A phenylalanine on one of the target's helices lay where the binder's strands and helix converged. The target was a MEDS domain-containing protein from Priestia megaterium, possibly a single domain of it, and the binder was a 75-residue miniprotein. Nothing here was measured: structures and binding effects alike were computed predictions.

Target sequence: DKQFYINNSMSFIKNGLESKQRILIIENMRALPLIKANIDKKFNHKQKESIRLINNFDFYLANGDFYTKTILTHFQEDLSMLKMKIQ

Starting binder: LPKGPGYRIIVKAPYTDAQTDILVSPDVPRKALRHLILSLIEEGLAKKAEVFDKDGELILKAELTKDGEIIYEEN

The predicted pose of the binder on its target:
């Protein structure tokens, strides 16, 4: 059920934000627009700074082997951001 | 962990207490999840990463020890 999936995804995001966690959502091109539309409705600008949406096309469709570089790049950026704040 | 819409990956940062929650589509193969968490540890981007299935059961874990060894477990 699509509505059930969307509602559970919003609960996942809300729980993560309440725990002061960063949230990544890795989904296909059909699901991401629906998730983004609901995020835009339910969360303010500051909350959305902690939410990242990643298309799993490169992650999943690398011909049965996977390519995780896009996801790793997000974590590398996070580490670089931490180093800049410490300085 | 509570049941969810797909796989959850809990990633602990290498040098702080920061944590990232990743929701992954349930159609992503387990092999891809394994590669991701091992890569996070190997690249120095995490000190621990745990994968939970839709039912909240821990199925994969990768962790860096103080000695620099990678411990990997799967269920």
């Amino acid at each position: 059920d699509k509505q059930f999936y969307i509602n559970n995804s919003m609960s996942f995001i809300k729980n993560g934000l309440e725990s002061k966690q960063r949230i990544l959502i890795i989904e296909n091109m059909r699901a991401l627009p629906l998730i983004k539309a609901n995020i835009d409705k339910k969360f303010n600008h500051k909350q959305k700074e902690s939410i990242r949406l990643i298309n799993n096309f490169d992650f999943y469709l690398a011909n049965g082997d996977f390519y995780t570089k896009t996801i790793l790049t997000h974590f590398q950026e996070d580490l670089s951001m931490l180093k800049m704040k410490i300085q | 962990l509570p049941k969810g819409p797909g796989y959850r990956i809990i990633v602990k940062a290498p040098y702080t207490d920061a944590q990232t929650d990743i929701l992954v589509s349930p159609d992503v193969p387990r092999k891809a999840l394994r590669h991701l968490i091992l890569s996070l540890i190997e690249e120095g981007l995490a000190k621990k990463a745990e994968v939970f299935d839709k039912d909240g059961e821990l199925i994969l874990k990768a962790e860096l020890t103080k000695d620099g060894e990678i411990i990997y477990e799967e269920n």

The binder's second strand paired with the target's strand from Arg22 to Ile26, while its helix lay against the target's Phe66 loop and the helix bearing that phenylalanine, Phe75. Each design was made from the reference, the best binder so far, and its swaps were carried forward only if it became the new reference. Residues are the binder's unless assigned to the target.

The first swap, p.Leu36Asp, replaced a helix leucine that touched target Phe59, Thr68 and Ile71. The design scored far below the reference. No reliable binding arrangement emerged, probably because burying a carboxylate among largely nonpolar neighbours is costly.

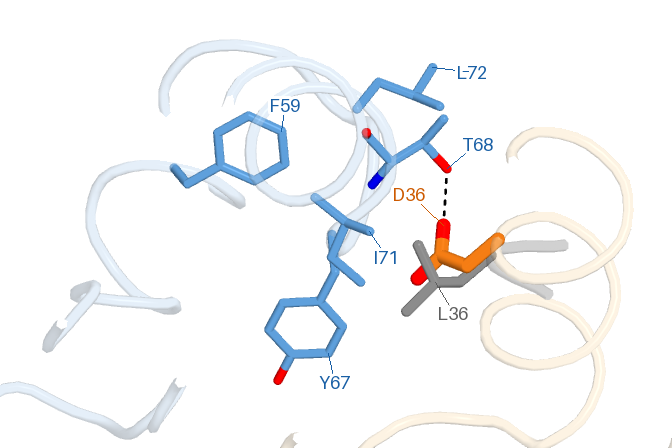
The p.Leu36Asp swap, old side chain gray and new orange, with target Phe59, Thr68 and Ile71 in blue. Dashes in these pictures mark polar contacts in a single prediction; the text goes by what most predictions agree on, which may be fewer bonds.

On the second strand, p.Thr20Ile changed a residue lying against target Arg22 and Phe75. Predicted affinity held steady. Isoleucine also reached target Leu24, Asp78, Leu79 and Leu82, but Tyr15 lost target Leu79, so packing may simply have been redistributed.

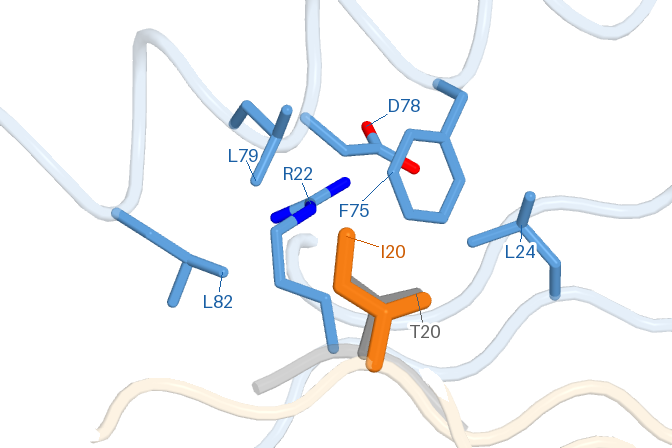
The p.Thr20Ile swap among target Arg22, Phe75 and Leu79.

Next door, p.Gln19Leu replaced a glutamine resting on target Gln21. Computed binding was essentially unchanged. Leucine kept that contact, and its backbone hydrogen-bonded to target Arg22, suggesting that the side-chain amide was dispensable.

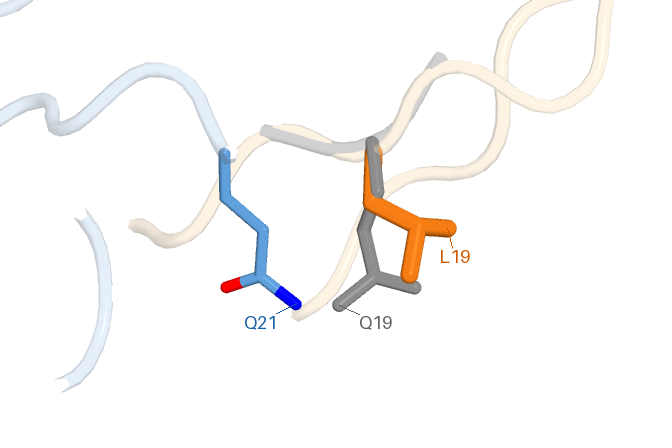
The p.Gln19Leu swap beside target Gln21.

The helix swap p.Glu43Asn removed a charge that only grazed target Leu72. This design scored level with the reference. Asparagine remained just as peripheral, which likely explained the indifference.

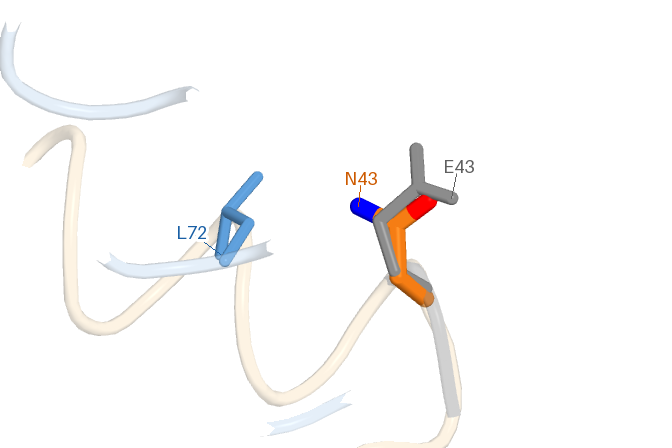
The p.Glu43Asn swap near target Leu72.

In p.Ser25Pro + p.Ala32Leu, the loop serine had hydrogen-bonded through its backbone to target Ile26 and touched target Glu27, while the helix alanine had met target Phe66. Predicted affinity increased, making this the reference. Pro25 lay against both of serine's partners without that bond, Leu32 reached target Tyr67, and Val24 lost target Ile26. Proline may have stiffened the strand's exit, or leucine filled space; their effects were not separated.

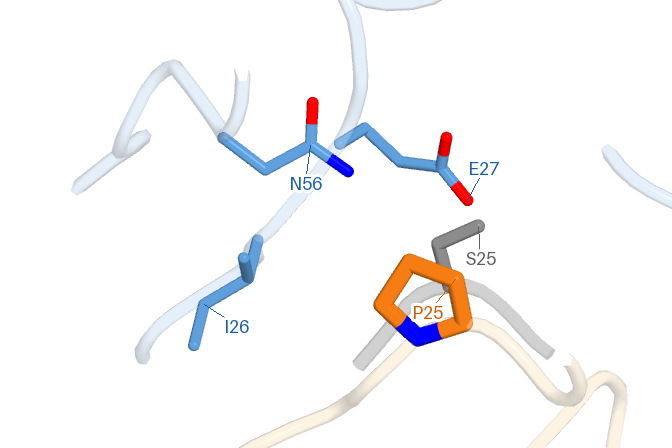
The p.Ser25Pro swap with target Ile26, Glu27 and Asn56.

With p.Leu40Asn, an amide replaced a helix leucine seated on target Leu72 and Phe75. Computed binding went down. Asparagine merely brushed target Thr68 and Leu72, the binder shifted, and both Val11 and Ile22 lost target Phe75. The leucine apparently helped hold a shared hydrophobic cluster together.

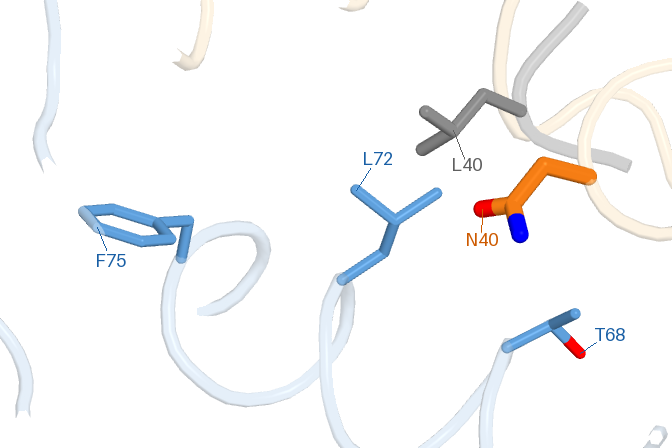
The p.Leu40Asn swap with target Thr68, Leu72 and Phe75.

The design p.His35Tyr + p.Leu40Ile altered the same leucine along with a helix histidine touching target Thr68. It was inferior by the score. Both replacements kept their partners, so contacts did not explain the loss, although isoleucine's branching near the backbone or tyrosine's bulk might have fitted less well.

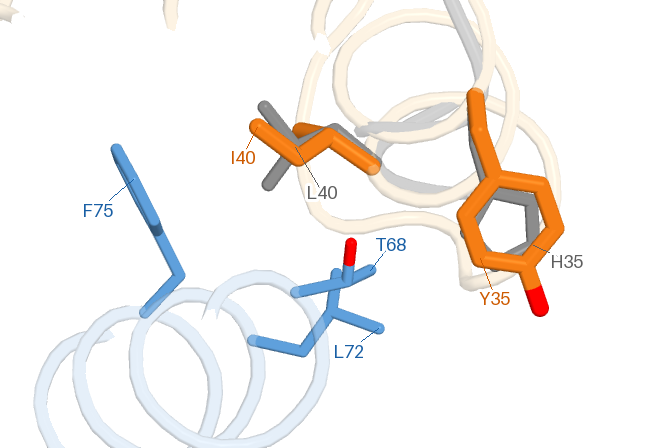
The p.His35Tyr + p.Leu40Ile swaps with target Thr68, Leu72 and Phe75.

Two leucines changed in p.Leu23Gly + p.Leu45Arg: one on the pairing strand, against target Ser9, Phe12 and Ile25, and one in a loop, against target Leu72, Phe75 and Gln76. Predicted affinity decreased sharply, and the binder could not be placed with confidence. Glycine removes packing and loosens strands, while arginine brings charge to a greasy surface; either could have been responsible.

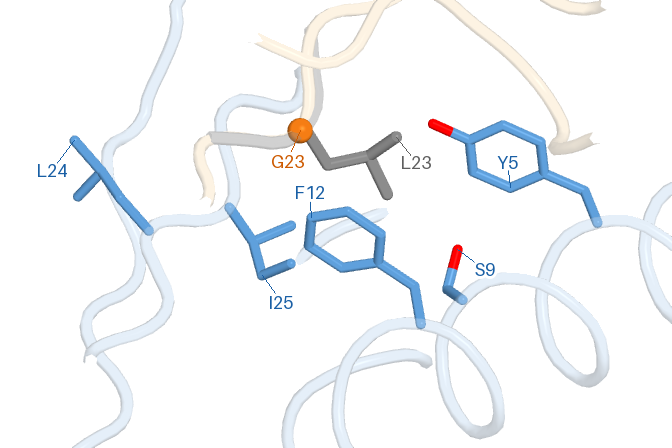
The p.Leu23Gly swap laid onto the earlier pose, with target Ser9, Phe12 and Ile25.

The pair p.Arg8Lys + p.Leu45Phe revisited that loop leucine and changed a first-strand arginine lying on target Phe12. The score hardly moved. Both kept their contacts, and Phe45 added target Leu79, suggesting room for a larger hydrophobe without evident reward.

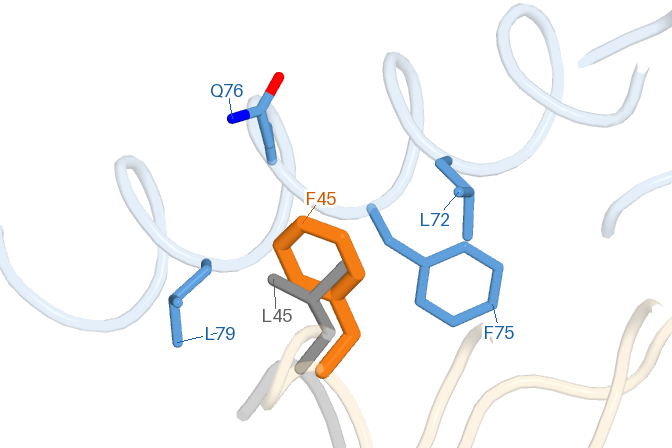
The p.Leu45Phe swap with target Leu72, Phe75, Gln76 and Leu79.

In mid-strand, p.Asp21Asn neutralized a residue that touched target Phe12 and Gln21 and paired with the backbone of target Arg22 and Leu24. The swap was predicted to stabilize the complex and entered the reference. Asparagine preserved those contacts, and both it and Gln19 now hydrogen-bonded to target Gln21. An amide can donate hydrogen bonds and sheds water more easily than a carboxylate, which plausibly suited a spot beside an aromatic ring.

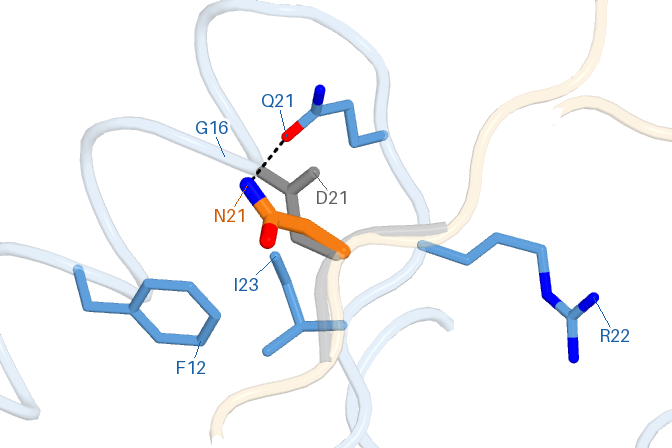
The p.Asp21Asn swap with target Phe12, Gln21 and Arg22.

Along the helix, p.Leu32Ala + p.Ser39Ala trimmed residues that, in this reference, touched target Phe66 and Leu72, respectively. Computed binding stayed about the same. Ala39 kept its partner, while Ala32 only skimmed target Gly64. Leu32 perhaps contributed little, unless the two swaps offset each other.

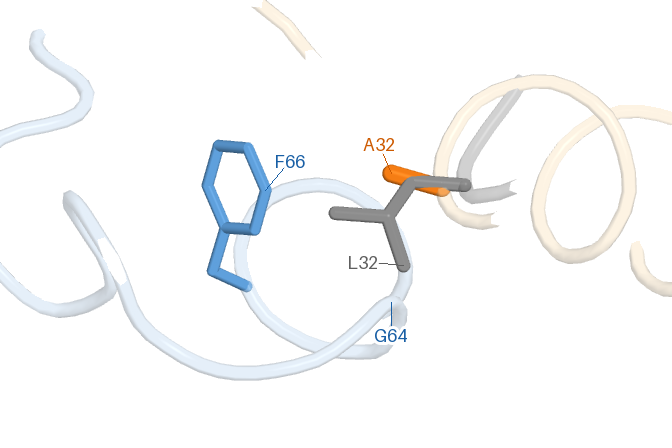
The p.Leu32Ala swap near target Gly64 and Phe66.

The loop swaps p.Thr16Met + p.Val28Leu enlarged a threonine that scarcely reached target Leu82 and a valine with no lasting partner. Neither gain nor loss was evident in the score. Methionine spread over target Leu79, Leu82, Lys83 and Ile86, and leucine found target Phe59. Tyr15 again lost target Leu79, which, with the cost of ordering a flexible methionine, may have cancelled any benefit.

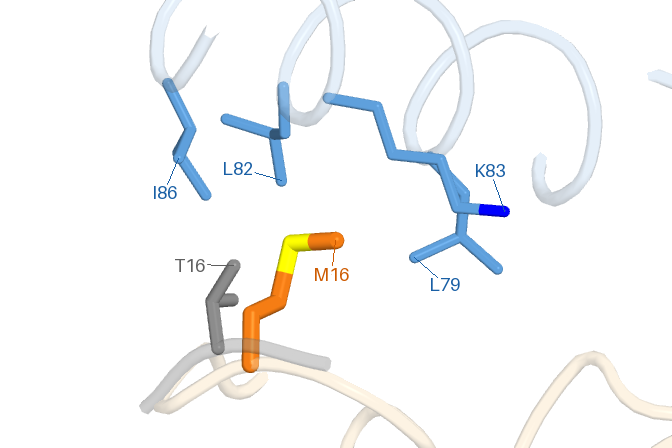
The p.Thr16Met swap with target Leu79, Leu82, Lys83 and Ile86.

In p.Tyr15Phe + p.Ile22Arg, the loop tyrosine had touched target Leu79, and the strand isoleucine target Leu24, Ile26 and Phe75. The pair was predicted to destabilize the complex severely, leaving no dependable pose. A charge forced into that hydrophobic cluster seemed a likelier cause than a missing hydroxyl, though neither swap was tested alone.

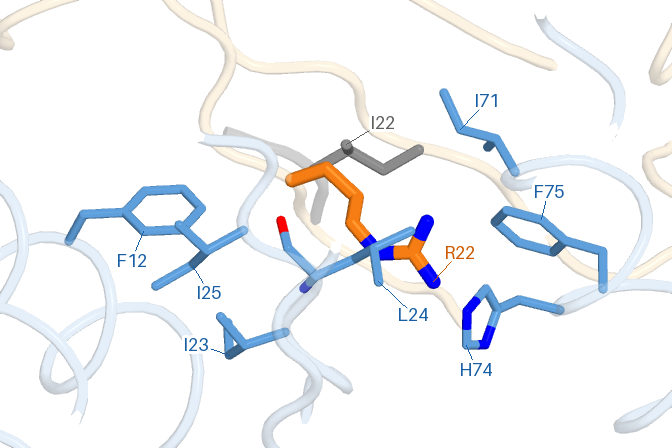
The p.Ile22Arg swap laid onto the earlier pose, with target Leu24, Ile71 and Phe75.

Near the amino terminus, p.Gly6Gln added a side chain to a loop position without a consistent target contact. The design scored above the reference and replaced it. Glutamine lay on target Tyr5 and hydrogen-bonded to target Ser9, while Pro5 gained target Phe4 and Pro26 gained target Tyr5. These contacts probably secured the loop against the target's helix.

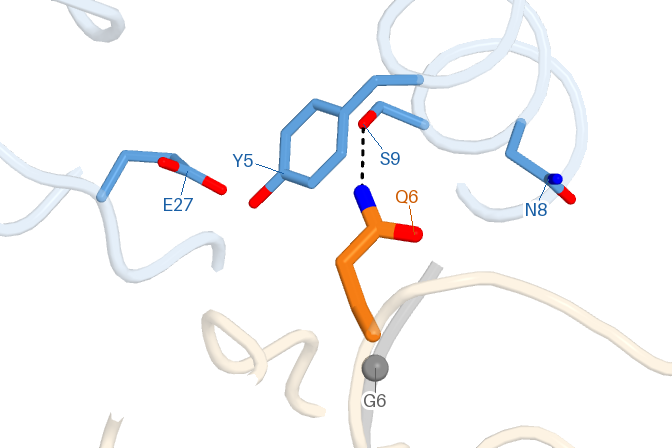
The p.Gly6Gln swap with target Tyr5, Asn8 and Ser9.

Back on the pairing strand, p.Gln19Asp + p.Leu23Asn changed the glutamine bonded to target Gln21 and the leucine against target Ser9, Phe12 and Ile25. Computed binding went down steeply. Backbone pairing survived, but Asp19 lost target Gln21, Asn23 lost target Ser9 and Ile25, and Pro5 left the target's helix. Pairing apparently needed side-chain support, though the blame could not be divided.

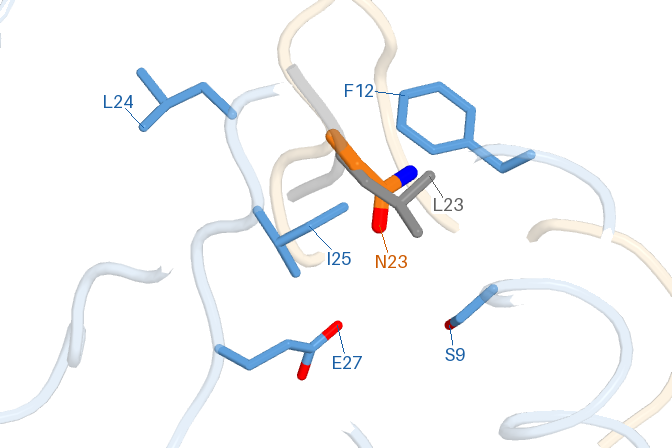
The p.Leu23Asn swap with target Ser9, Phe12 and Ile25.

The swap p.Pro29Phe replaced a loop proline in glancing contact with target Tyr60. It was far inferior by the score, with no trustworthy placement of the binder. So faint a contact explained little; proline may have shaped the approach to the helix, or phenylalanine may have lacked room.

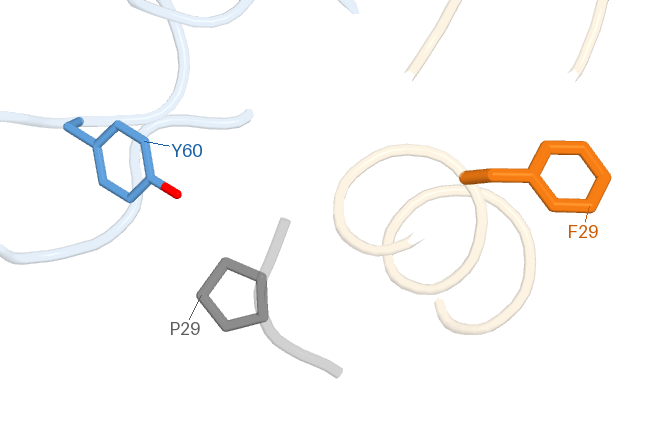
The p.Pro29Phe swap laid onto the earlier pose, beside target Tyr60.

With p.Leu32Phe + p.Ser39Val, the helix changed at a leucine then touching target Phe59, Tyr60 and Phe66 and a serine on target Leu72. Predicted affinity increased, and this became the reference. Phe32 kept those aromatic partners and added target Thr68 and Ile71, while Val39 stayed on target Leu72. The ring may have filled the aromatic pocket more fully, and valine may have offered a better nonpolar match; neither earned sole credit.

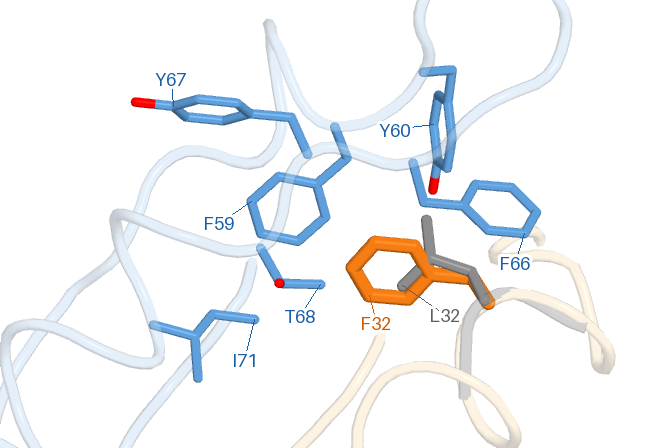
The p.Leu32Phe swap among target Phe59, Tyr60, Phe66 and Ile71.

Both strands changed in p.Val11Gly + p.Leu23Lys, at a valine on target Phe75 and the leucine on target Ser9, Phe12 and Ile25. The design scored far below the reference. Lysine kept those partners, hydrogen-bonded to target Tyr5 and Ser9, and formed a salt bridge with target Glu27, while glycine lost target Phe75. The polar gains presumably could not repay burying a charge, removing the valine, or both.

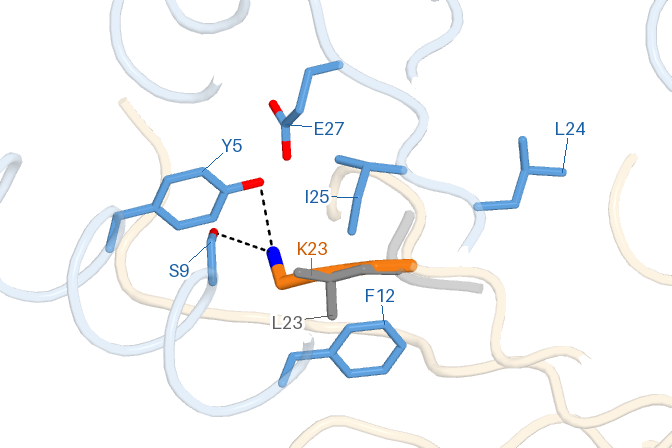
The p.Leu23Lys swap with target Tyr5, Ser9, Phe12 and Glu27.

On its own, p.Leu23Ile reshaped that same leucine beside target Ser9, Phe12 and Ile25. Predicted affinity was little changed. Isoleucine maintained backbone pairing and traded target Ser9 for target Ile13 and Ile23, suggesting that either branched hydrophobe could serve.

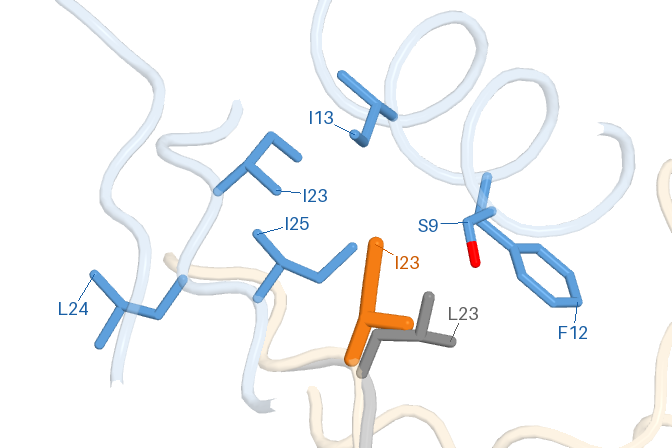
The p.Leu23Ile swap with target Phe12, Ile13, Ile23 and Ile25.

The best design overall carried p.Gly6Gln + p.Asp21Asn + p.Ser25Pro + p.Ala32Phe + p.Ser39Val. It scored far above the start, with a confidently predicted interface.

Final binder: LPKGPQYRIIVKAPYTDAQTNILVPPDVPRKFLRHLILVLIEEGLAKKAEVFDKDGELILKAELTKDGEIIYEEN

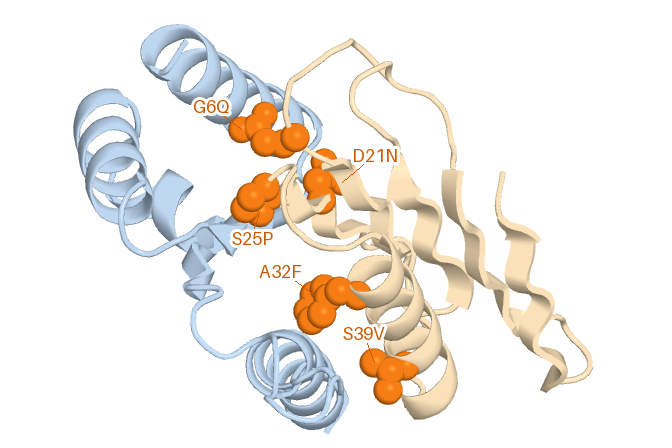
The final complex, target pale blue and binder pale orange, with side chains differing from the start as orange spheres.

For this target, the predictions favored a paired strand supported by hydrophobic side chains: isoleucine at binder position 22 and leucine or isoleucine at 23, with leucines at 36 and 40 covering target Ile71, Leu72 and Phe75. They preferred neutral amides at 6 and 21, within hydrogen-bonding reach of target Ser9 and Gln21. Phe32 in the target's aromatic pocket was favored together with Val39, and Pro25 likewise arrived as half of a pair. Extra contacts around positions 16, 20 and 45 brought no clear predicted benefit. The changes to avoid were replacing Pro29 with a bulky ring and putting charge, polar groups or glycine into the interface's hydrophobic core.